Redesigning a nanobody against an Actinomycetes ATPase

Our target is an ATPase from Actinomycetes, possibly just one domain of it: MTIERRLARAGFTLTRDYPVPLKRVWDAFAEEDQKRGWYGAGDTIEPGEWALDFRVGGRDVDEGAFHDGLVSRYEATYTDIVKHVRIVTTYDMWLDGVHMSTSVASLEFEPLNAGTRFTHVEHGVFFDQFWADGPG

Our starting nanobody, numbered sequentially along its chain: EVQLVESGGGLVQAGGSLRLSCAASGSIYRLFLNRWYRQAPGKQRELVASINGLGKIKYVDSVKGRFTISRDNAENTLYLQMNSLKPEDTAVYYCWDLQHIRFGLDYWGQGTQVTVSS

Folding the sequences together gives this model.
């Protein structure tokens, strides 16, 4: 199949309600030991580079493989952090060494009763074969 | 929100062929990883085939050489061409789509029944 479009732009908003206090949700992103436990650490077949530097200007790196051998690489820079309120990054993704996308991601945290409302917004630019027109 | 709808299942005699389709609907889609799974009565759901955003394909050994996974970008549709069908291929077939690698955001179709008679 020949790709008609060489560059596409897309975004999404996803809201999740967690039944735990905001600090617990925040620390899952801010604390390296906690983030590594859920953010793609334990299921990799192939050891890859990992780094987390949680500060404005800091960088995250996460490289890993799925069970079917696909290698993904994520590199991000933190552009804004307001403790217990929001985290903003710019990031790039590669699949098997091919640059697939560049994105801006924001994570927002707000108390909701005894739990936390977490809002995840992304906007990205997708290169060549990594984008398909949807019916919508 | 992404919705996946499978079609193309049915009843077929052993040695026959079917082509399954999985149409994605909703907003805008990213091409990371797509898979077909199947689940026979009383058994666990098992991987059948996968295709990634670069077009790299994998099959489970039991279907290799008989099944072909493909994707039509213009129609945003995932296919599974199933040839030389055996009674052992009888199952509900599900499509699966990964929209976010790091958060594990994925979607499942409701499934389509494939029945292969001897």

Every structure and binding outcome here is computed rather than measured.

We begin with R to V at position 30, R to Y at 35 and F to W at 103. Against the target, these make for a far worse predicted binder, with no reliable pose. The mutant loses binder R35's salt bridge to target D68, and tryptophan may crowd the aromatic pocket around binder F103. We keep the starting design as the parent, our best so far.

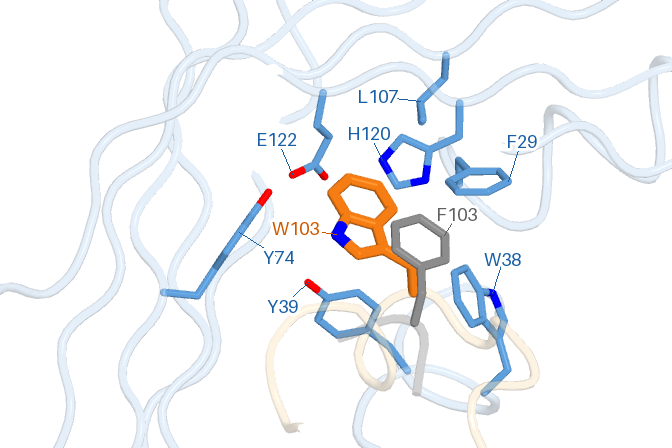
F to W at 103 near target F29, W38 and Y39, with old side chains gray, new ones orange and target residues blue. The close-ups each come from a single predicted structure, whose polar contacts are dashed; only those that persist from model to model count as bonds in the text.

Once we change K to N at position 58, I to T at 101, R to A at 102 and G to P at 104, the binder is predicted to grip more tightly. CDR3 rearranges: position 102 gives up a salt bridge to target D62, and its backbone now hydrogen-bonds to target Y39, Y91 and E122. Binder T101 finds target F12, and the proline meets target Y39, perhaps stiffening the loop. All four mutations go forward in a new parent.

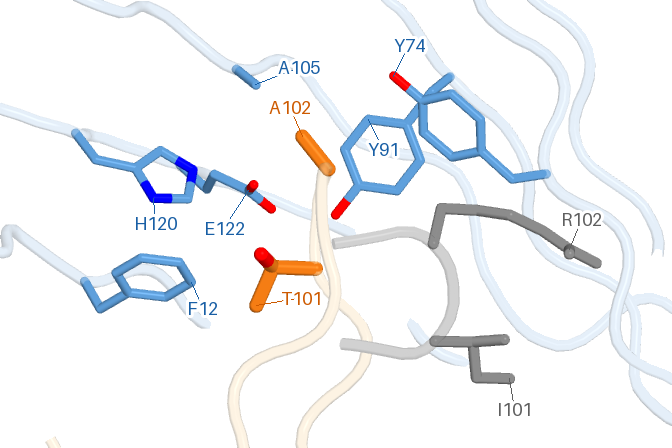
R to A at 102 and I to T at 101, overlaid near target F12, Y91 and E122.

Here's the takeaway for L to P at position 31, G to A at 53, A to R at 102 and P to G at 104: predicted binding deteriorates sharply. The binder shifts, and those new backbone bonds disappear. Proline at 31 also lacks leucine's backbone bond and packing with target F130. The parent stays.

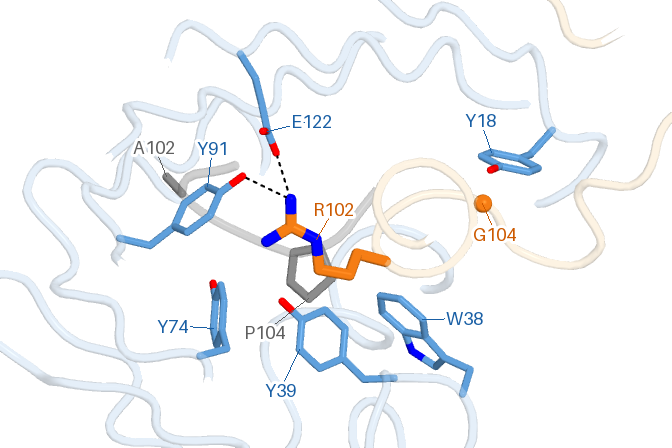
A to R at 102 and P to G at 104, overlaid near target Y39, Y91 and E122.

Put simply, R to G at position 30 makes the modelled binder stick more tightly. That is despite losing a salt bridge to target E122 and a hydrogen bond to target Y91. Look next door in CDR1: binder Y29 now packs against target A10 and F12 and hydrogen-bonds to target S103. Glycine probably gives it the room or flexibility to settle there. This becomes the parent.

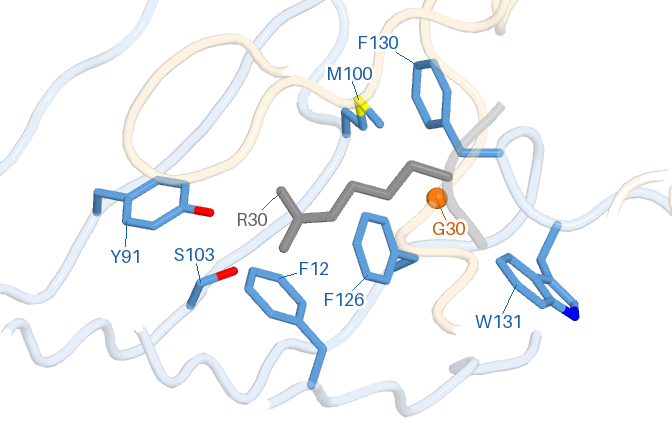
R to G at 30, near target Y91, F126 and W131.

Next to the parent, the mutant with F to I at position 32, G to A at 53 and H to R at 100 is predicted to bind better. Isoleucine keeps most of the ring's hydrophobic partners, and alanine reaches target F130. Arginine retains packing with target Y74 and M93, adding a hydrogen bond to target Y39 and a salt bridge to target D62. We can't divide the credit, and carry all three forward.

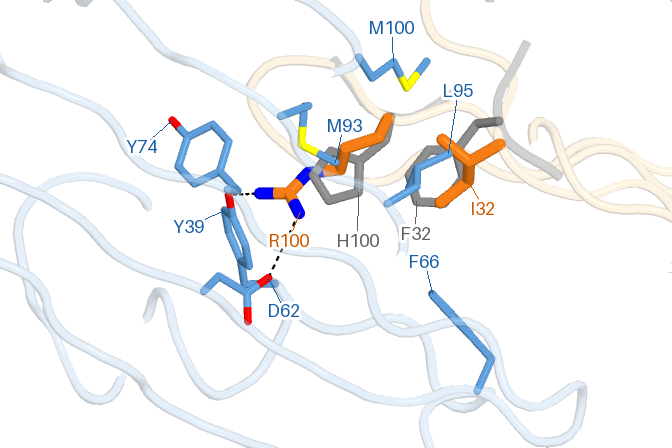
F to I at 32 and H to R at 100, near target Y39, D62 and F66.

Computed for G to A at position 26, R to Y at 35, W to F at 96 and R to A at 100: much weaker binding. Binder R35 had paired with target D43 and D68, and binder R100 with target D62. Neither replacement can form a salt bridge, which may be why the pose moves. We discard this mutant.

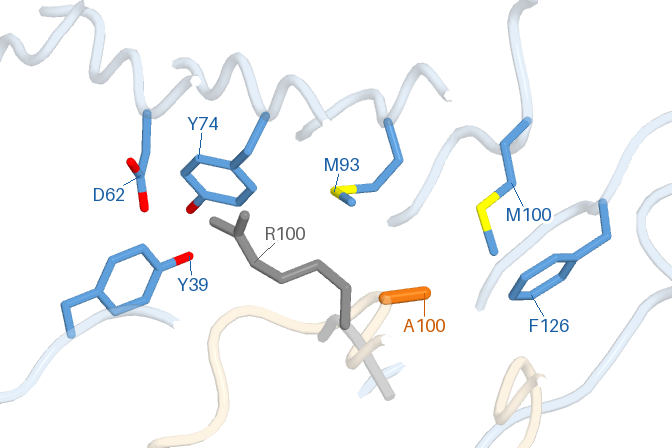
R to A at 100, near target Y39, D62 and M100.

Against the target, L to N at position 33, S to L at 50, L to D at 54 and T to N at 101 make for a far worse predicted binder. No dependable pose emerges, so we reason from the parent, which we keep. There, binder L54 rests against target L95, D96, V98 and F130, an unpromising spot for a negative charge. Leucine at 50 also cannot supply serine's hydrogen bond to target D68.

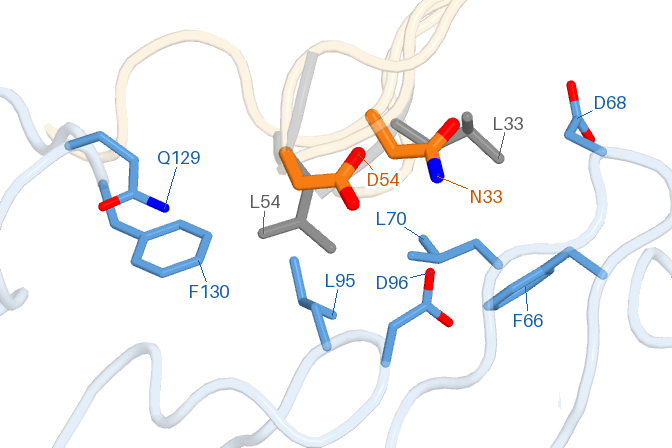
L to D at 54 and L to N at 33, overlaid near target F66, D68 and L95.

Once we change S to D at position 27, Y to F at 29, L to D at 54 and P to G at 104, the expected grip is far looser than the parent's. Again the pose is uncertain. Aspartate at 54 is a recurring suspect, though losing the proline could also loosen CDR3. Nothing is carried forward.

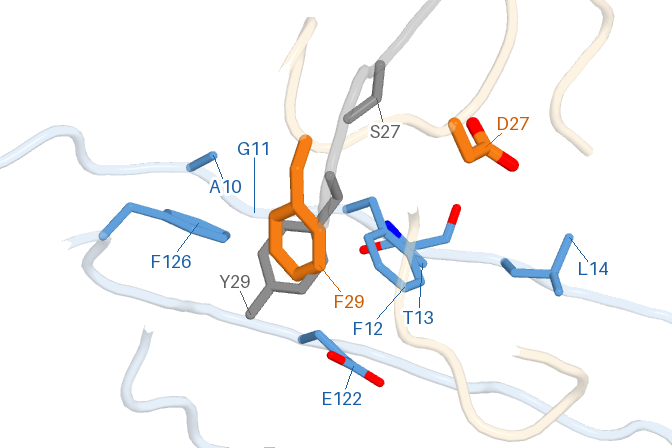
Y to F at 29 and S to D at 27, near target A10, F12 and E122.

Here's the takeaway for S to T at position 27, L to Y at 54, R to L at 100 and P to N at 104: predicted binding deteriorates. Asparagine gains hydrogen bonds to target Y39 and A41, but the binder shifts. Tyrosine only grazes target V98, and leucine loses arginine's polar partners, so the losses apparently outweigh the gains. The parent stands.

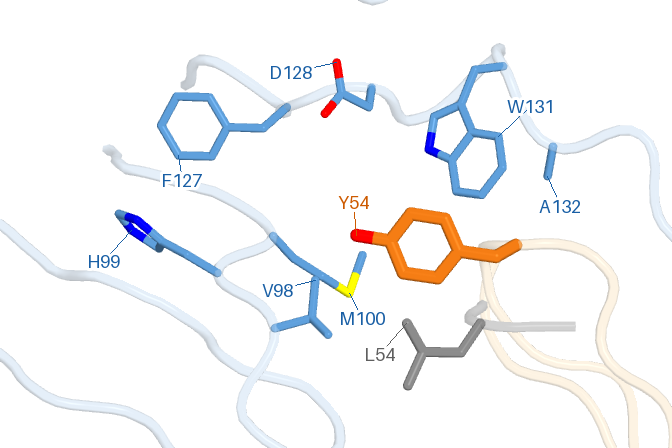
L to Y at 54, near target V98, M100 and W131.

Put simply, Y to R at position 29, S to P at 50 and T to L at 101 make the modelled binder stick far less tightly. Without a trustworthy pose, we can only suspect the loss of binder Y29's broad ring packing, or proline distorting the strand entering CDR2. We set this mutant aside.

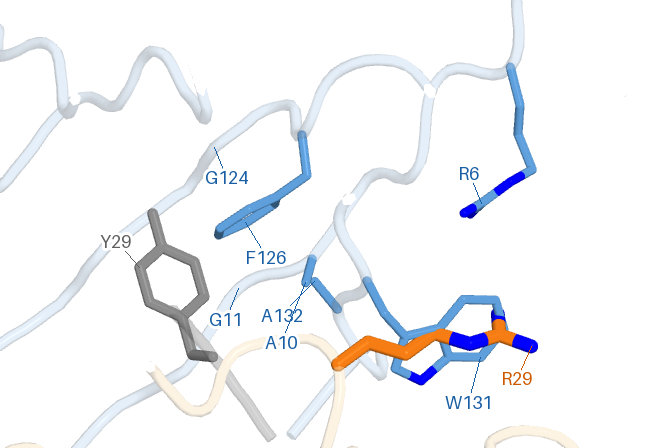
Y to R at 29, overlaid near target A10, G11 and F126.

Next to the parent, the mutant with R to Y at position 100 is predicted to bind about equally well. Tyrosine packs against the same target residues, Y39, Y74 and M93, and hydrogen-bonds to target Y39 and D62. So reach and a polar tip seem to matter more than charge. We keep arginine.

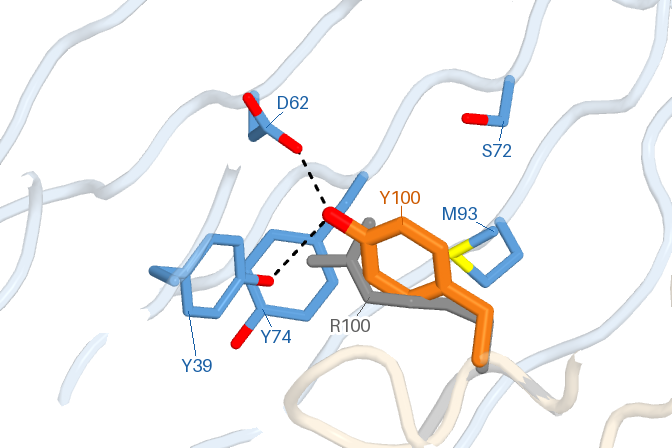
R to Y at 100, near target Y39, D62 and Y74.

Computed for Y to L at position 29, L to K at 33, L to T at 54 and K to L at 56: much weaker binding. In a shifted pose, leucine at 29 finds no lasting partner and threonine loses most of the packing at 54. Lysine forms salt bridges to target D43 and D68, but binder R35 loses its bridge to the latter. The parent remains.

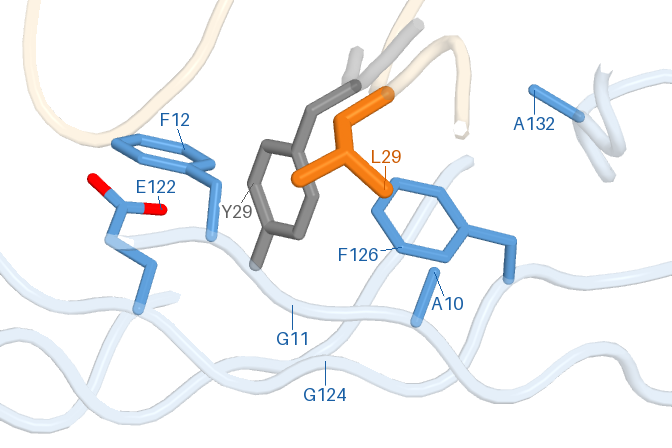
Y to L at 29, near target A10, F12 and F126.

Against the target, Y to Q at position 29, L to G at 31, N to S at 58 and A to L at 102 make for a far worse predicted binder, with no convincing pose. The ring at 29 is gone again, and leucine may crowd the backbone bonds at 102. We drop this mutant.

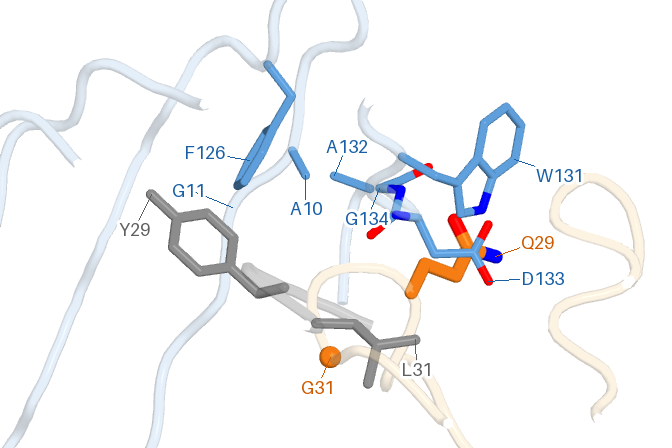
Y to Q at 29 and L to G at 31, overlaid near target A10, F126 and W131.

Once we change N to Q at position 52, L to M at 54 and T to S at 101, the predicted grip is far looser, and no reliable pose appears. In the parent, which we retain, these positions touch target L70, L95 and F12, respectively. Those contacts don't explain so large a loss from such conservative mutations.

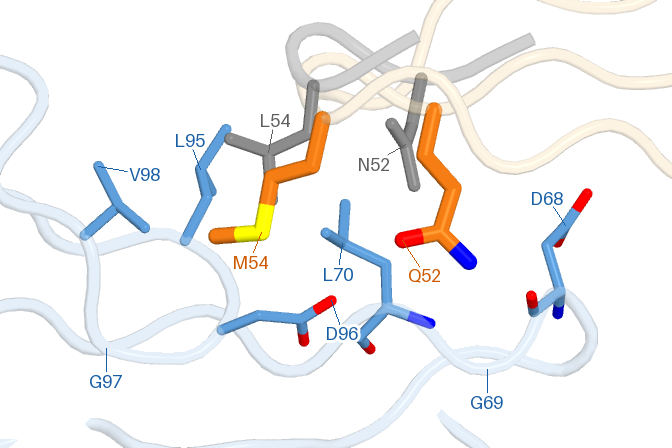
L to M at 54 and N to Q at 52, overlaid near target L70, L95 and V98.

Here's the takeaway for Y to F at position 29 alone: predicted binding roughly holds steady. The hydrogen bonds to target S103, E122, H123 and G124 vanish, yet the ring keeps all its packing partners. The ring appears to do the work, and this mutation probably wasn't what sank the earlier mutant containing it. Tyrosine stays.

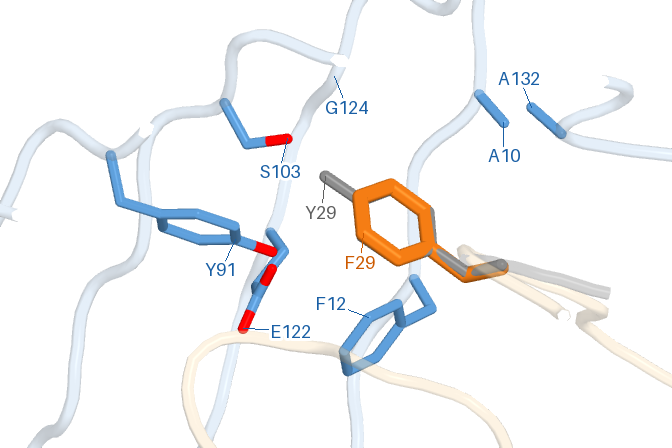
Y to F at 29, near target A10, F12 and E122.

Put simply, I to T at position 57, T to V at 101 and P to R at 104 make the modelled binder stick less tightly. Position 57 makes no steady contact either way, and valine adds packing with target H120 and E122. But arginine trades proline's contact with target Y39 for a hydrogen bond to target T44, and binder A102 leaves target Y91, suggesting a disturbed loop. We keep the parent.

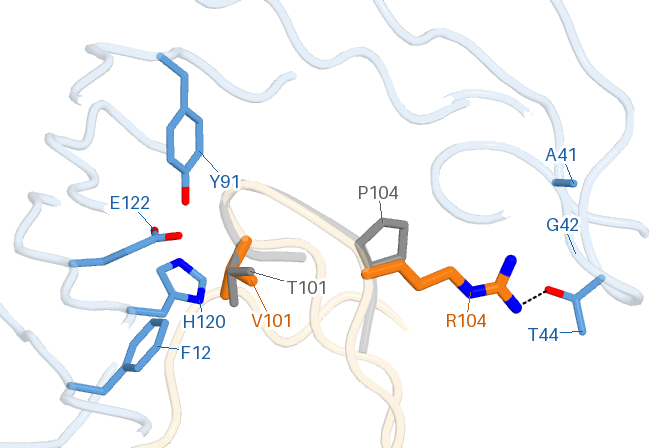
T to V at 101 and P to R at 104, near target F12, T44 and E122.

That parent is our best design, predicted to bind far better than the start, in a confidently modelled pose. It carries G30, I32, A53, N58, R100, T101, A102 and P104: EVQLVESGGGLVQAGGSLRLSCAASGSIYGLILNRWYRQAPGKQRELVASINALGKINYVDSVKGRFTISRDNAENTLYLQMNSLKPEDTAVYYCWDLQRTAFPLDYWGQGTQVTVSS

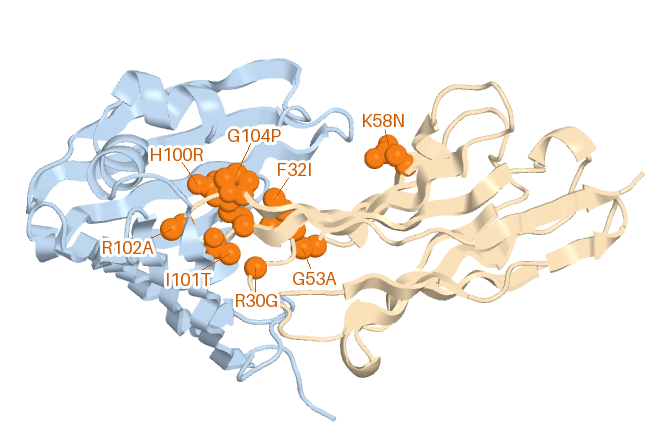
The final complex, with target pale blue, binder pale orange and mutated side chains as orange spheres.

So what does this target want? In CDR1, the predictions favor an aromatic ring at 29 against target A10, F12 and F126, with glycine beside it at 30. In CDR3, they favor a long, polar-tipped side chain at 100 reaching target Y39 and D62. Single mutations support those choices.

From the contacts and combined mutations, more tentatively, they favor a small residue at 102 with its backbone near target Y39 and E122, F103 among the target's aromatics, and proline at 104. They also favor hydrophobic side chains at 32 and 54 against the patch around target L95, and binder R35, S50 and N58 bonding with target D68. They argue against removing the ring at 29, replacing leucine at 54, especially with an acid, or giving up established packing for new polar contacts.